Interviewer: The target is a CBS domain-containing protein from Oxalobacteraceae, possibly just one domain: MPPKKPFKPFANEADVLEIGNLMLENRLDRITISGDVDLTADKAGLALARRLHAQLGAVVEALEARELPERLPPPDAETVDNPFV
The starting binder is an antibody Fv: VH: EVQLQESGPSLVKPSQTLSLTCSVTGDSVSSGLWSWIRKFPGNKLEYMGYIASRGNIAYHPSLKSRISITRDTSKNQYYLQLNSVTTEDTATYYCARGIRGYWGQGTSVTVSS VL: DIVLTQSPATLSVTPGDSVSLSCRASQSVDYYLHWYQQKSHESPRLLIKYASELQSGIPSRFSGSGSGTDFTLSINSVETEDFGMYFCQQSADNPYTFGGGTKLEIK

Computed backbone of the complex, before any changes:
Amino acid sequence: MPPKKPFKPFANEADVLEIGNLMLENRLDRITISGDVDLTADKAGLALARRLHAQLGAVVEALEARELPERLPPPDAETVDNPFV
Amino acid sequence: EVQLQESGPSLVKPSQTLSLTCSVTGDSVSSGLWSWIRKFPGNKLEYMGYIASRGNIAYHPSLKSRISITRDTSKNQYYLQLNSVTTEDTATYYCARGIRGYWGQGTSVTVSS
Amino acid sequence: DIVLTQSPATLSVTPGDSVSLSCRASQSVDYYLHWYQQKSHESPRLLIKYASELQSGIPSRFSGSGSGTDFTLSINSVETEDFGMYFCQQSADNPYTFGGGTKLEIK
Repeated sequence: MPPKKPFKPFANEADVLEIGNLMLENRLDRITISGDVDLTADKAGLALARRLHAQLGAVVEALEARELPERLPPPDAETVDNPFV
Repeated sequence: EVQLQESGPSLVKPSQTLSLTCSVTGDSVSSGLWSWIRKFPGNKLEYMGYIASRGNIAYHPSLKSRISITRDTSKNQYYLQLNSVTTEDTATYYCARGIRGYWGQGTSVTVSS
Repeated sequence: DIVLTQSPATLSVTPGDSVSLSCRASQSVDYYLHWYQQKSHESPRLLIKYASELQSGIPSRFSGSGSGTDFTLSINSVETEDFGMYFCQQSADNPYTFGGGTKLEIK
């Protein structure tokens, strides 16, 4: 049974998922994973590791379900917005 | 330690634009999930939207036509712009670093003629 | 939108009592459910994240449980500083939403 998903890999350009101090940012052609976490050798670390494993599994499933090119072109550079000056 | 502080007007007239600034110290606005949340009279909270590390933005659907969340990493600030305000936009506005524990003090905004 | 329904709306207790606050979601939020406390004239304070993880610096008398649609915040032996509003918040789907709150007040 697929787990209930708060986050559909590659489905939109807006959704994020926070897992500890990591953040997954969804885009139609990529997902950015940023931040850092410790996976401690205790029950809390195991729980965090399982959350990461499940989410990466969902990403793999989404990629395997579609036609993939060998490589995408490089992404555009990020821009900074300033509404006041 | 991460600190957030809202600034902007406390009184805005109907049909005008509300503009608020969140000034951040102790972390970079280019990293993480940076949110605007408001509390209406009567203790109702609304998650207005966020801007994230790589520029992902989400807005509450009821606000989507008139809200903008932007940031300036050189000033380490992020902004709320809410167009065409009405008295129903009277609230305390909070900036917050995601849902995980750092909030500004809040700024009270009244929309009145 | 995912609606979070908190009950009861008001809970009157004596310091030392143990209490449970309910949050029910209109559809599954898995474990992406968080609890906040807000006292008068203060900003919200994160207590519990991901249904059951105690936030750093929060007293251990607070605990959270549940998954899917039914969640509980428990306070073991309420102290006088615990009185105030409690909100649940989900981050499973946009738009993120808050519950209507439970007011914990002194009997």
How does it sit?

Designer: Structures and binding outcomes here are all computed, not measured. H: and L: mark the antibody's heavy and light chains, numbered sequentially; unprefixed residues are the target's. CDR-H2 lies against the strand carrying M23 and E25, while H:L33 and H:Y50 touch V16. The light chain reaches P6, D15, L17 and the helix residue R51.

Interviewer: Does L:N94S disrupt association with the target?

Designer: Yes, severely, the prediction says. In CDR-L3, L:N94 hydrogen-bonds to D15, and the shorter serine may not reach. No reliable binding arrangement emerges.

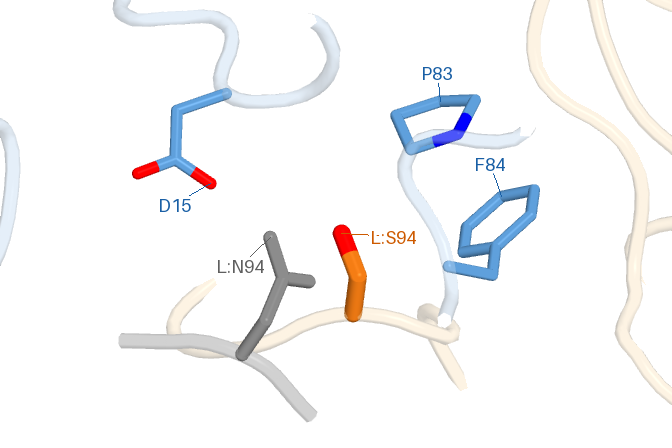
L:N94S near D15, P83 and F84, with the old side chain gray, the new one orange and target residues blue. Each close-up shows one of several predicted models, with close polar atoms joined by dashes; the discussion ignores those that don't recur across predictions.

Interviewer: Is binding stronger or weaker with H:S53D/L:Y31F?

Designer: Much weaker, as modelled. The H:S53 backbone bonds to E25, and L:Y31 rests against R51. Aspartate might repel E25, but without a trustworthy pose neither edit can be singled out.

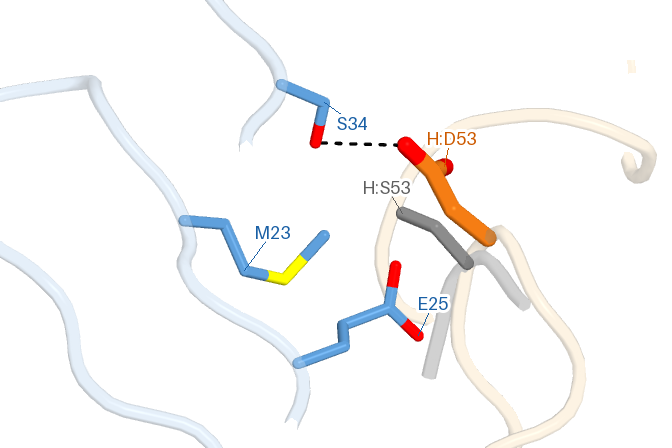
H:S53D near M23, E25 and S34.

Interviewer: Which way does affinity move with H:S53A/H:R54F/H:R100P/L:A51I?

Designer: Sharply downward, in the prediction. The first two positions hold E25 through their backbones, H:R100 grazes G20, and L:A51 makes no lasting contact. Proline could distort CDR-H3, but the candidate's placement is too uncertain to tell.

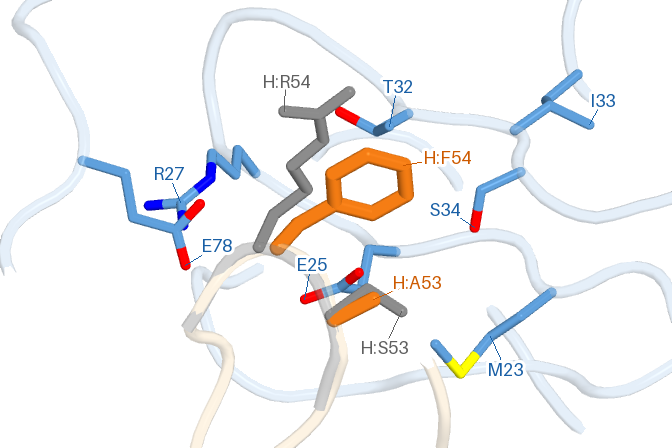
H:R54F/H:S53A laid onto the baseline pose, near E25, R27 and T32.

Interviewer: Does H:A52H/H:I57V/H:R100K/L:Y32M bind more strongly than the baseline?

Designer: No, predicted binding weakens greatly, with no dependable pose. H:A52 fits against M23 and E25, where histidine may be too bulky. L:Y32 also gives up the ring that meets P6 and L17. The other two positions are peripheral.

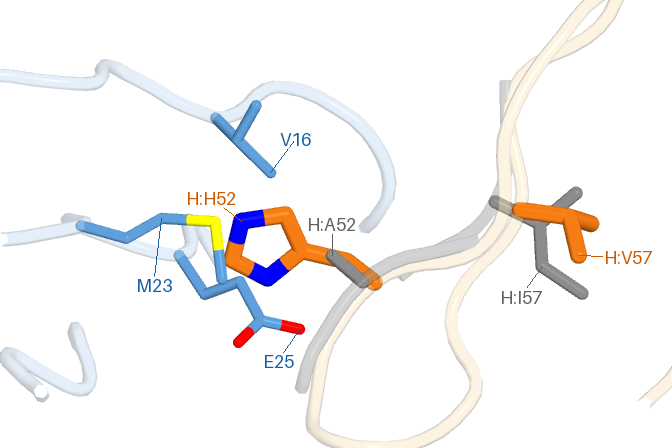
H:A52H/H:I57V laid onto the baseline pose, near V16, M23 and E25.

Interviewer: Can I order H:I57F/L:Y32R without worrying about losing binding?

Designer: No, expect a steep drop. H:I57 only brushes E13 and A14, while arginine at L:32 brings charge to the nonpolar P6 and L17. That mismatch is a guess, since the complex is unresolved.

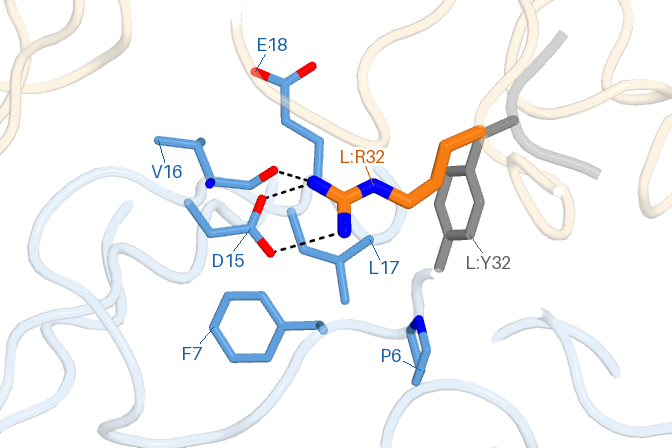
L:Y32R near P6, F7 and L17.

Interviewer: Does H:R100G/L:Y96F disrupt association?

Designer: Yes, heavily, by the computation. The original residues only skim G20 and V16 respectively, and the candidate has no convincing pose, so the contacts don't explain it.

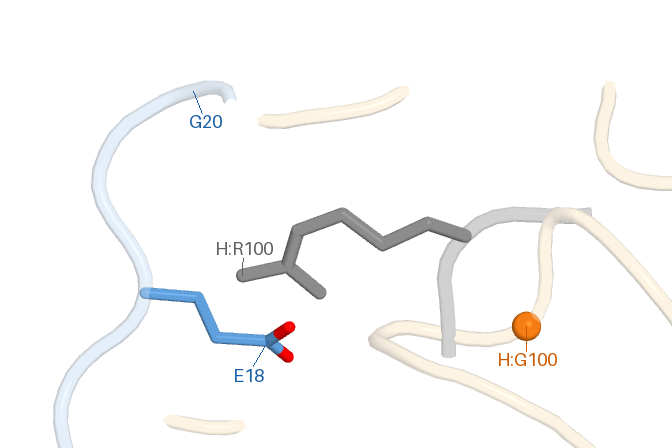
H:R100G laid onto the baseline pose, near E18 and G20.

Interviewer: Stronger or weaker for H:Y50W/H:A52L/L:A92P/L:N94H?

Designer: Far weaker, as predicted, with no settled placement. Tryptophan lacks the hydroxyl that presumably bonds H:Y50 to the A14 and V16 backbone. The other edits alter contacts with M23, E25, P6 and D15, so the blame could be shared.

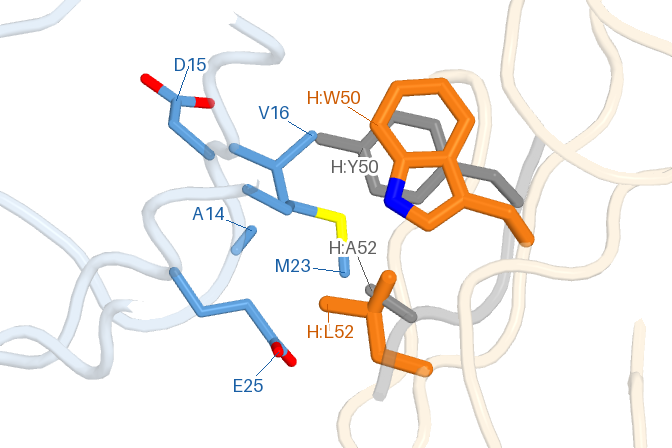
H:A52L/H:Y50W laid onto the baseline pose, near A14, V16, M23 and E25.

Interviewer: Where does affinity go with H:S30T/L:Y31D?

Designer: Upward, in the model. In CDR-L1, aspartate keeps tyrosine's contact with R51 and adds a salt bridge. L:Y32 now touches R51 too, and L:Y96 bonds to the V16 backbone. H:30 makes no stable contact either way, so charge pairing is the likelier cause, though it isn't isolated. Both edits enter the baseline.

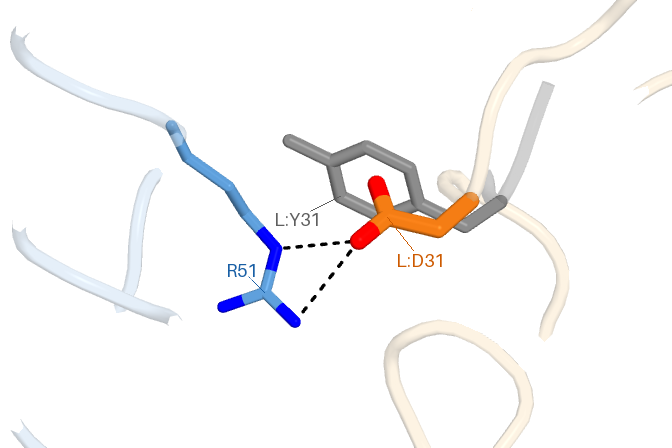
L:Y31D beside R51.

Interviewer: Does H:G32D/H:N56I bring stronger binding than that baseline?

Designer: No, computed binding falls greatly, leaving no credible pose. H:N56 hydrogen-bonds to R27 and the D15 and N26 backbone, which an isoleucine side chain cannot do. Aspartate at H:32 also adds charge near M23.

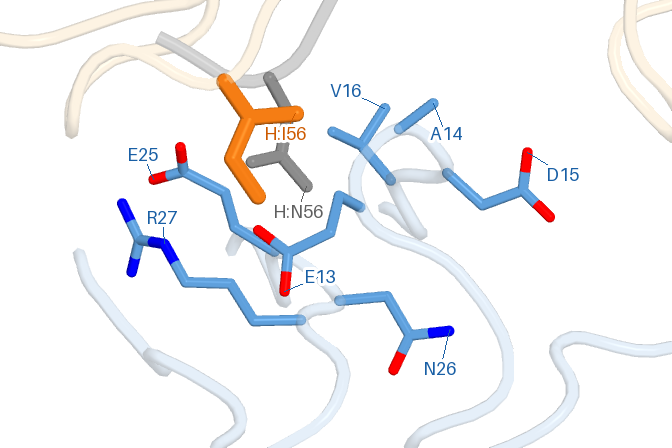
H:N56I near D15, E25, N26 and R27.

Interviewer: Can I order H:R100S without risking binding?

Designer: Yes, predicted binding improves. In the current baseline this CDR-H3 arginine touches and hydrogen-bonds to N21, whereas serine makes no consistent contact. The contacts don't explain the gain, and small size isn't a safe rule, given the earlier candidate containing glycine. H:R100S is carried forward.

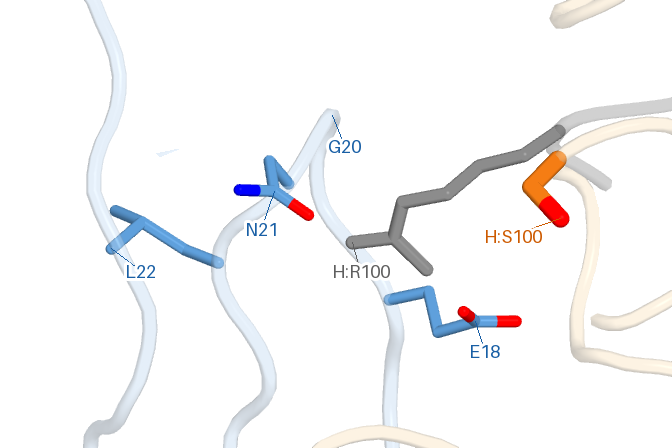
H:R100S near E18, G20 and N21.

Interviewer: Does H:Y50L/H:R54F/H:I57W/L:D93I disrupt association?

Designer: Yes, drastically, as modelled, and the pose is undetermined. Leucine cannot make H:Y50's hydrogen bonds, and L:D93's current salt bridge to K4 goes too. Removing like charges near R27 and D15 evidently doesn't rescue the combination.

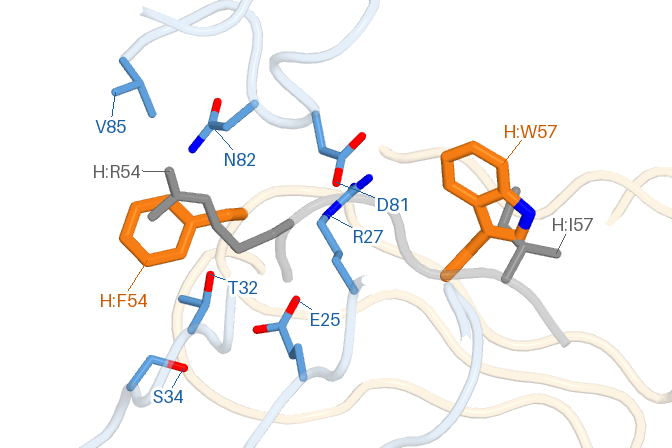
H:R54F/H:I57W near E25, R27 and T32.

Interviewer: Stronger or weaker with H:N56Q?

Designer: Much weaker, the model predicts. Glutamine still lies against A14 and E25, but the hydrogen bonds to D15, N26 and E25 vanish. One extra methylene apparently puts the same amide out of register.

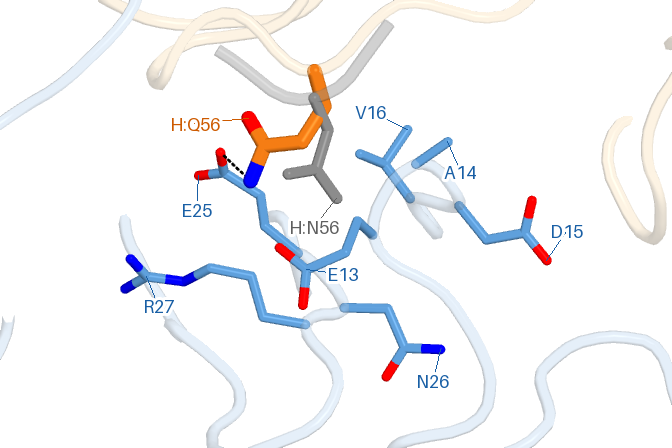
H:N56Q near A14, D15, E25 and N26.

Interviewer: Which way does affinity move with H:R54Y/H:I99T/L:Y32F/L:D93S?

Designer: Upward, computationally. H:Y54 keeps the packing on E25 and T32, removes a positive charge beside R27, and bonds to R27 through its backbone. H:T99 retains the backbone bond to E18 and trades packing for another hydrogen bond there. L:F32 contacts I19 as well as L17. L:S93 gives up the K4 salt bridge but no longer sets a negative charge near D15. Any of these could help, and all four join the baseline.

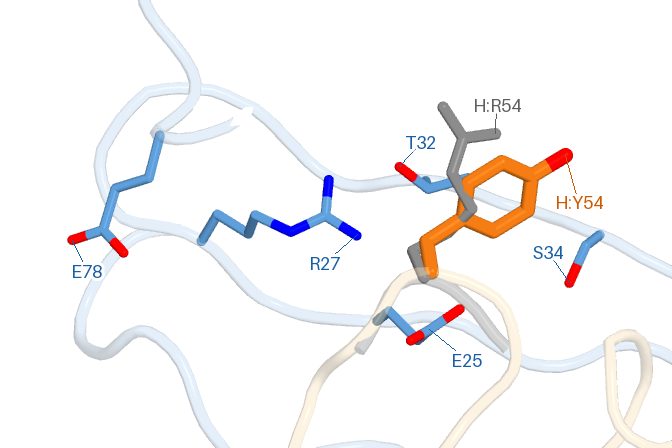
H:R54Y near E25, R27 and T32.

Interviewer: Does H:N56K beat that baseline's binding?

Designer: No, predicted binding is far weaker, with no reliable pose. Lysine might seem to suit the acidic D15 and E25, but it probably cannot reproduce asparagine's short-range bonds, and R27 is close.

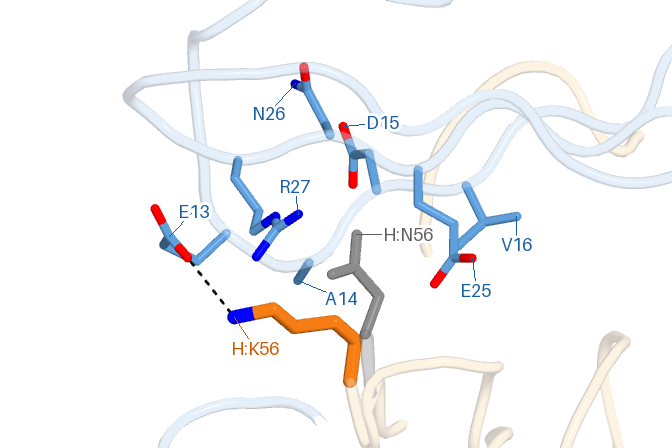
H:N56K near D15, E25, N26 and R27.

Interviewer: Can I order H:Y54R/H:A58G/L:D31Y/L:A51E without losing binding?

Designer: No, a large loss is expected. The two reversions restore the like charge beside R27 and remove L:31's salt bridge to R51. The binder shifts, putting L:Y31 against K43, A44 and A47. Despite new contacts with E13, E25 and L48, it loses grip on V16 and L17. Neither H:G58 nor L:E51 holds the target, though indirect effects remain possible.

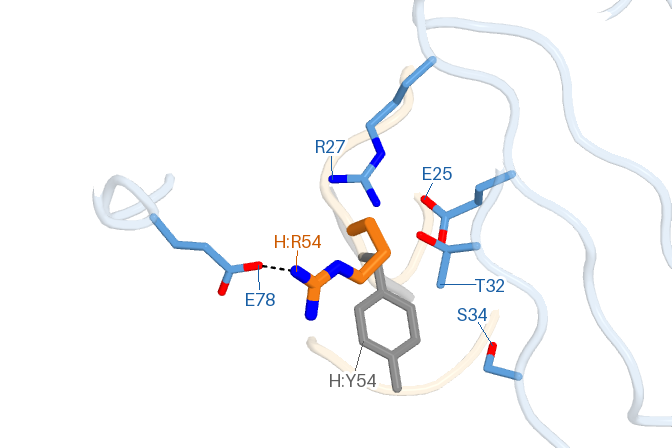
H:Y54R near E25, R27 and T32.

Interviewer: Does H:Y50N/H:N56R/H:I57V/H:G98R disrupt association?

Designer: Yes, severely, in the prediction, and no clear pose remains. Replacing H:Y50 and H:N56 plausibly breaks both sets of bonds to the target's backbone. H:I57 and H:G98 only graze A14 and E18, though arginine adds considerable bulk at H:98.

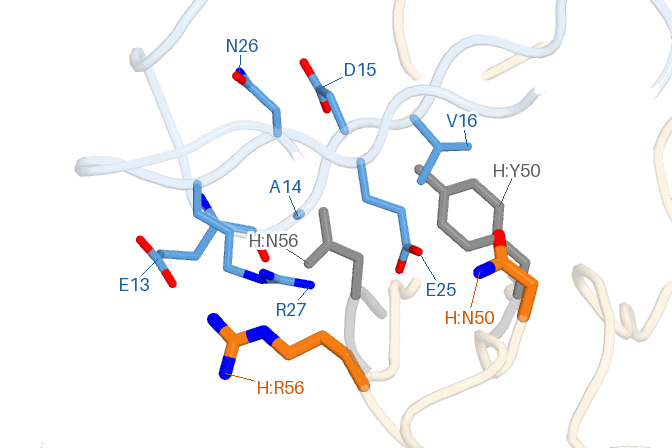
H:N56R/H:Y50N laid onto the baseline pose, near A14, V16, E25 and N26.

Interviewer: Which design is best overall?

Designer: The one carrying H:S30T/H:R54Y/H:I99T/H:R100S/L:Y31D/L:Y32F/L:D93S. Its predicted binding is far better than the start's, with moderate confidence in the interface. Its sequence is: VH: EVQLQESGPSLVKPSQTLSLTCSVTGDSVTSGLWSWIRKFPGNKLEYMGYIASYGNIAYHPSLKSRISITRDTSKNQYYLQLNSVTTEDTATYYCARGTSGYWGQGTSVTVSS VL: DIVLTQSPATLSVTPGDSVSLSCRASQSVDDFLHWYQQKSHESPRLLIKYASELQSGIPSRFSGSGSGTDFTLSINSVETEDFGMYFCQQSASNPYTFGGGTKLEIK

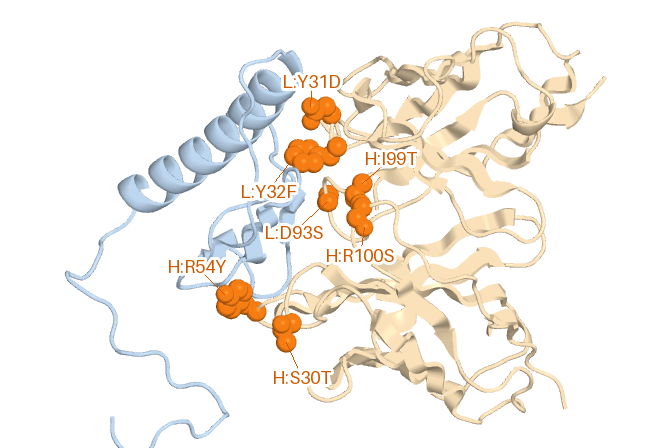
The final complex, with the target pale blue, the binder pale orange and side chains that differ from the start as orange spheres.

Interviewer: What does this target want from a binder?

Designer: The predictions favor precisely placed hydrogen bonds: asparagine at H:56 for the D15 and N26 backbone, and asparagine at L:94 for D15. Single edits support both, and also favor serine over arginine at H:100.

The remaining evidence comes from combinations and contacts. It favors H:Y50 against A14 and V16, H:L33 and a small H:A52 against M23, and an aromatic L:32 against L17. L:D31 and L:E53 supply acids for R51, H:T99 offers a hydroxyl to E18, and neutral H:Y54 and L:S93 sit comfortably near R27 and D15. Avoid like charges there, extra bulk at H:52, and resizing either key asparagine, even conservatively.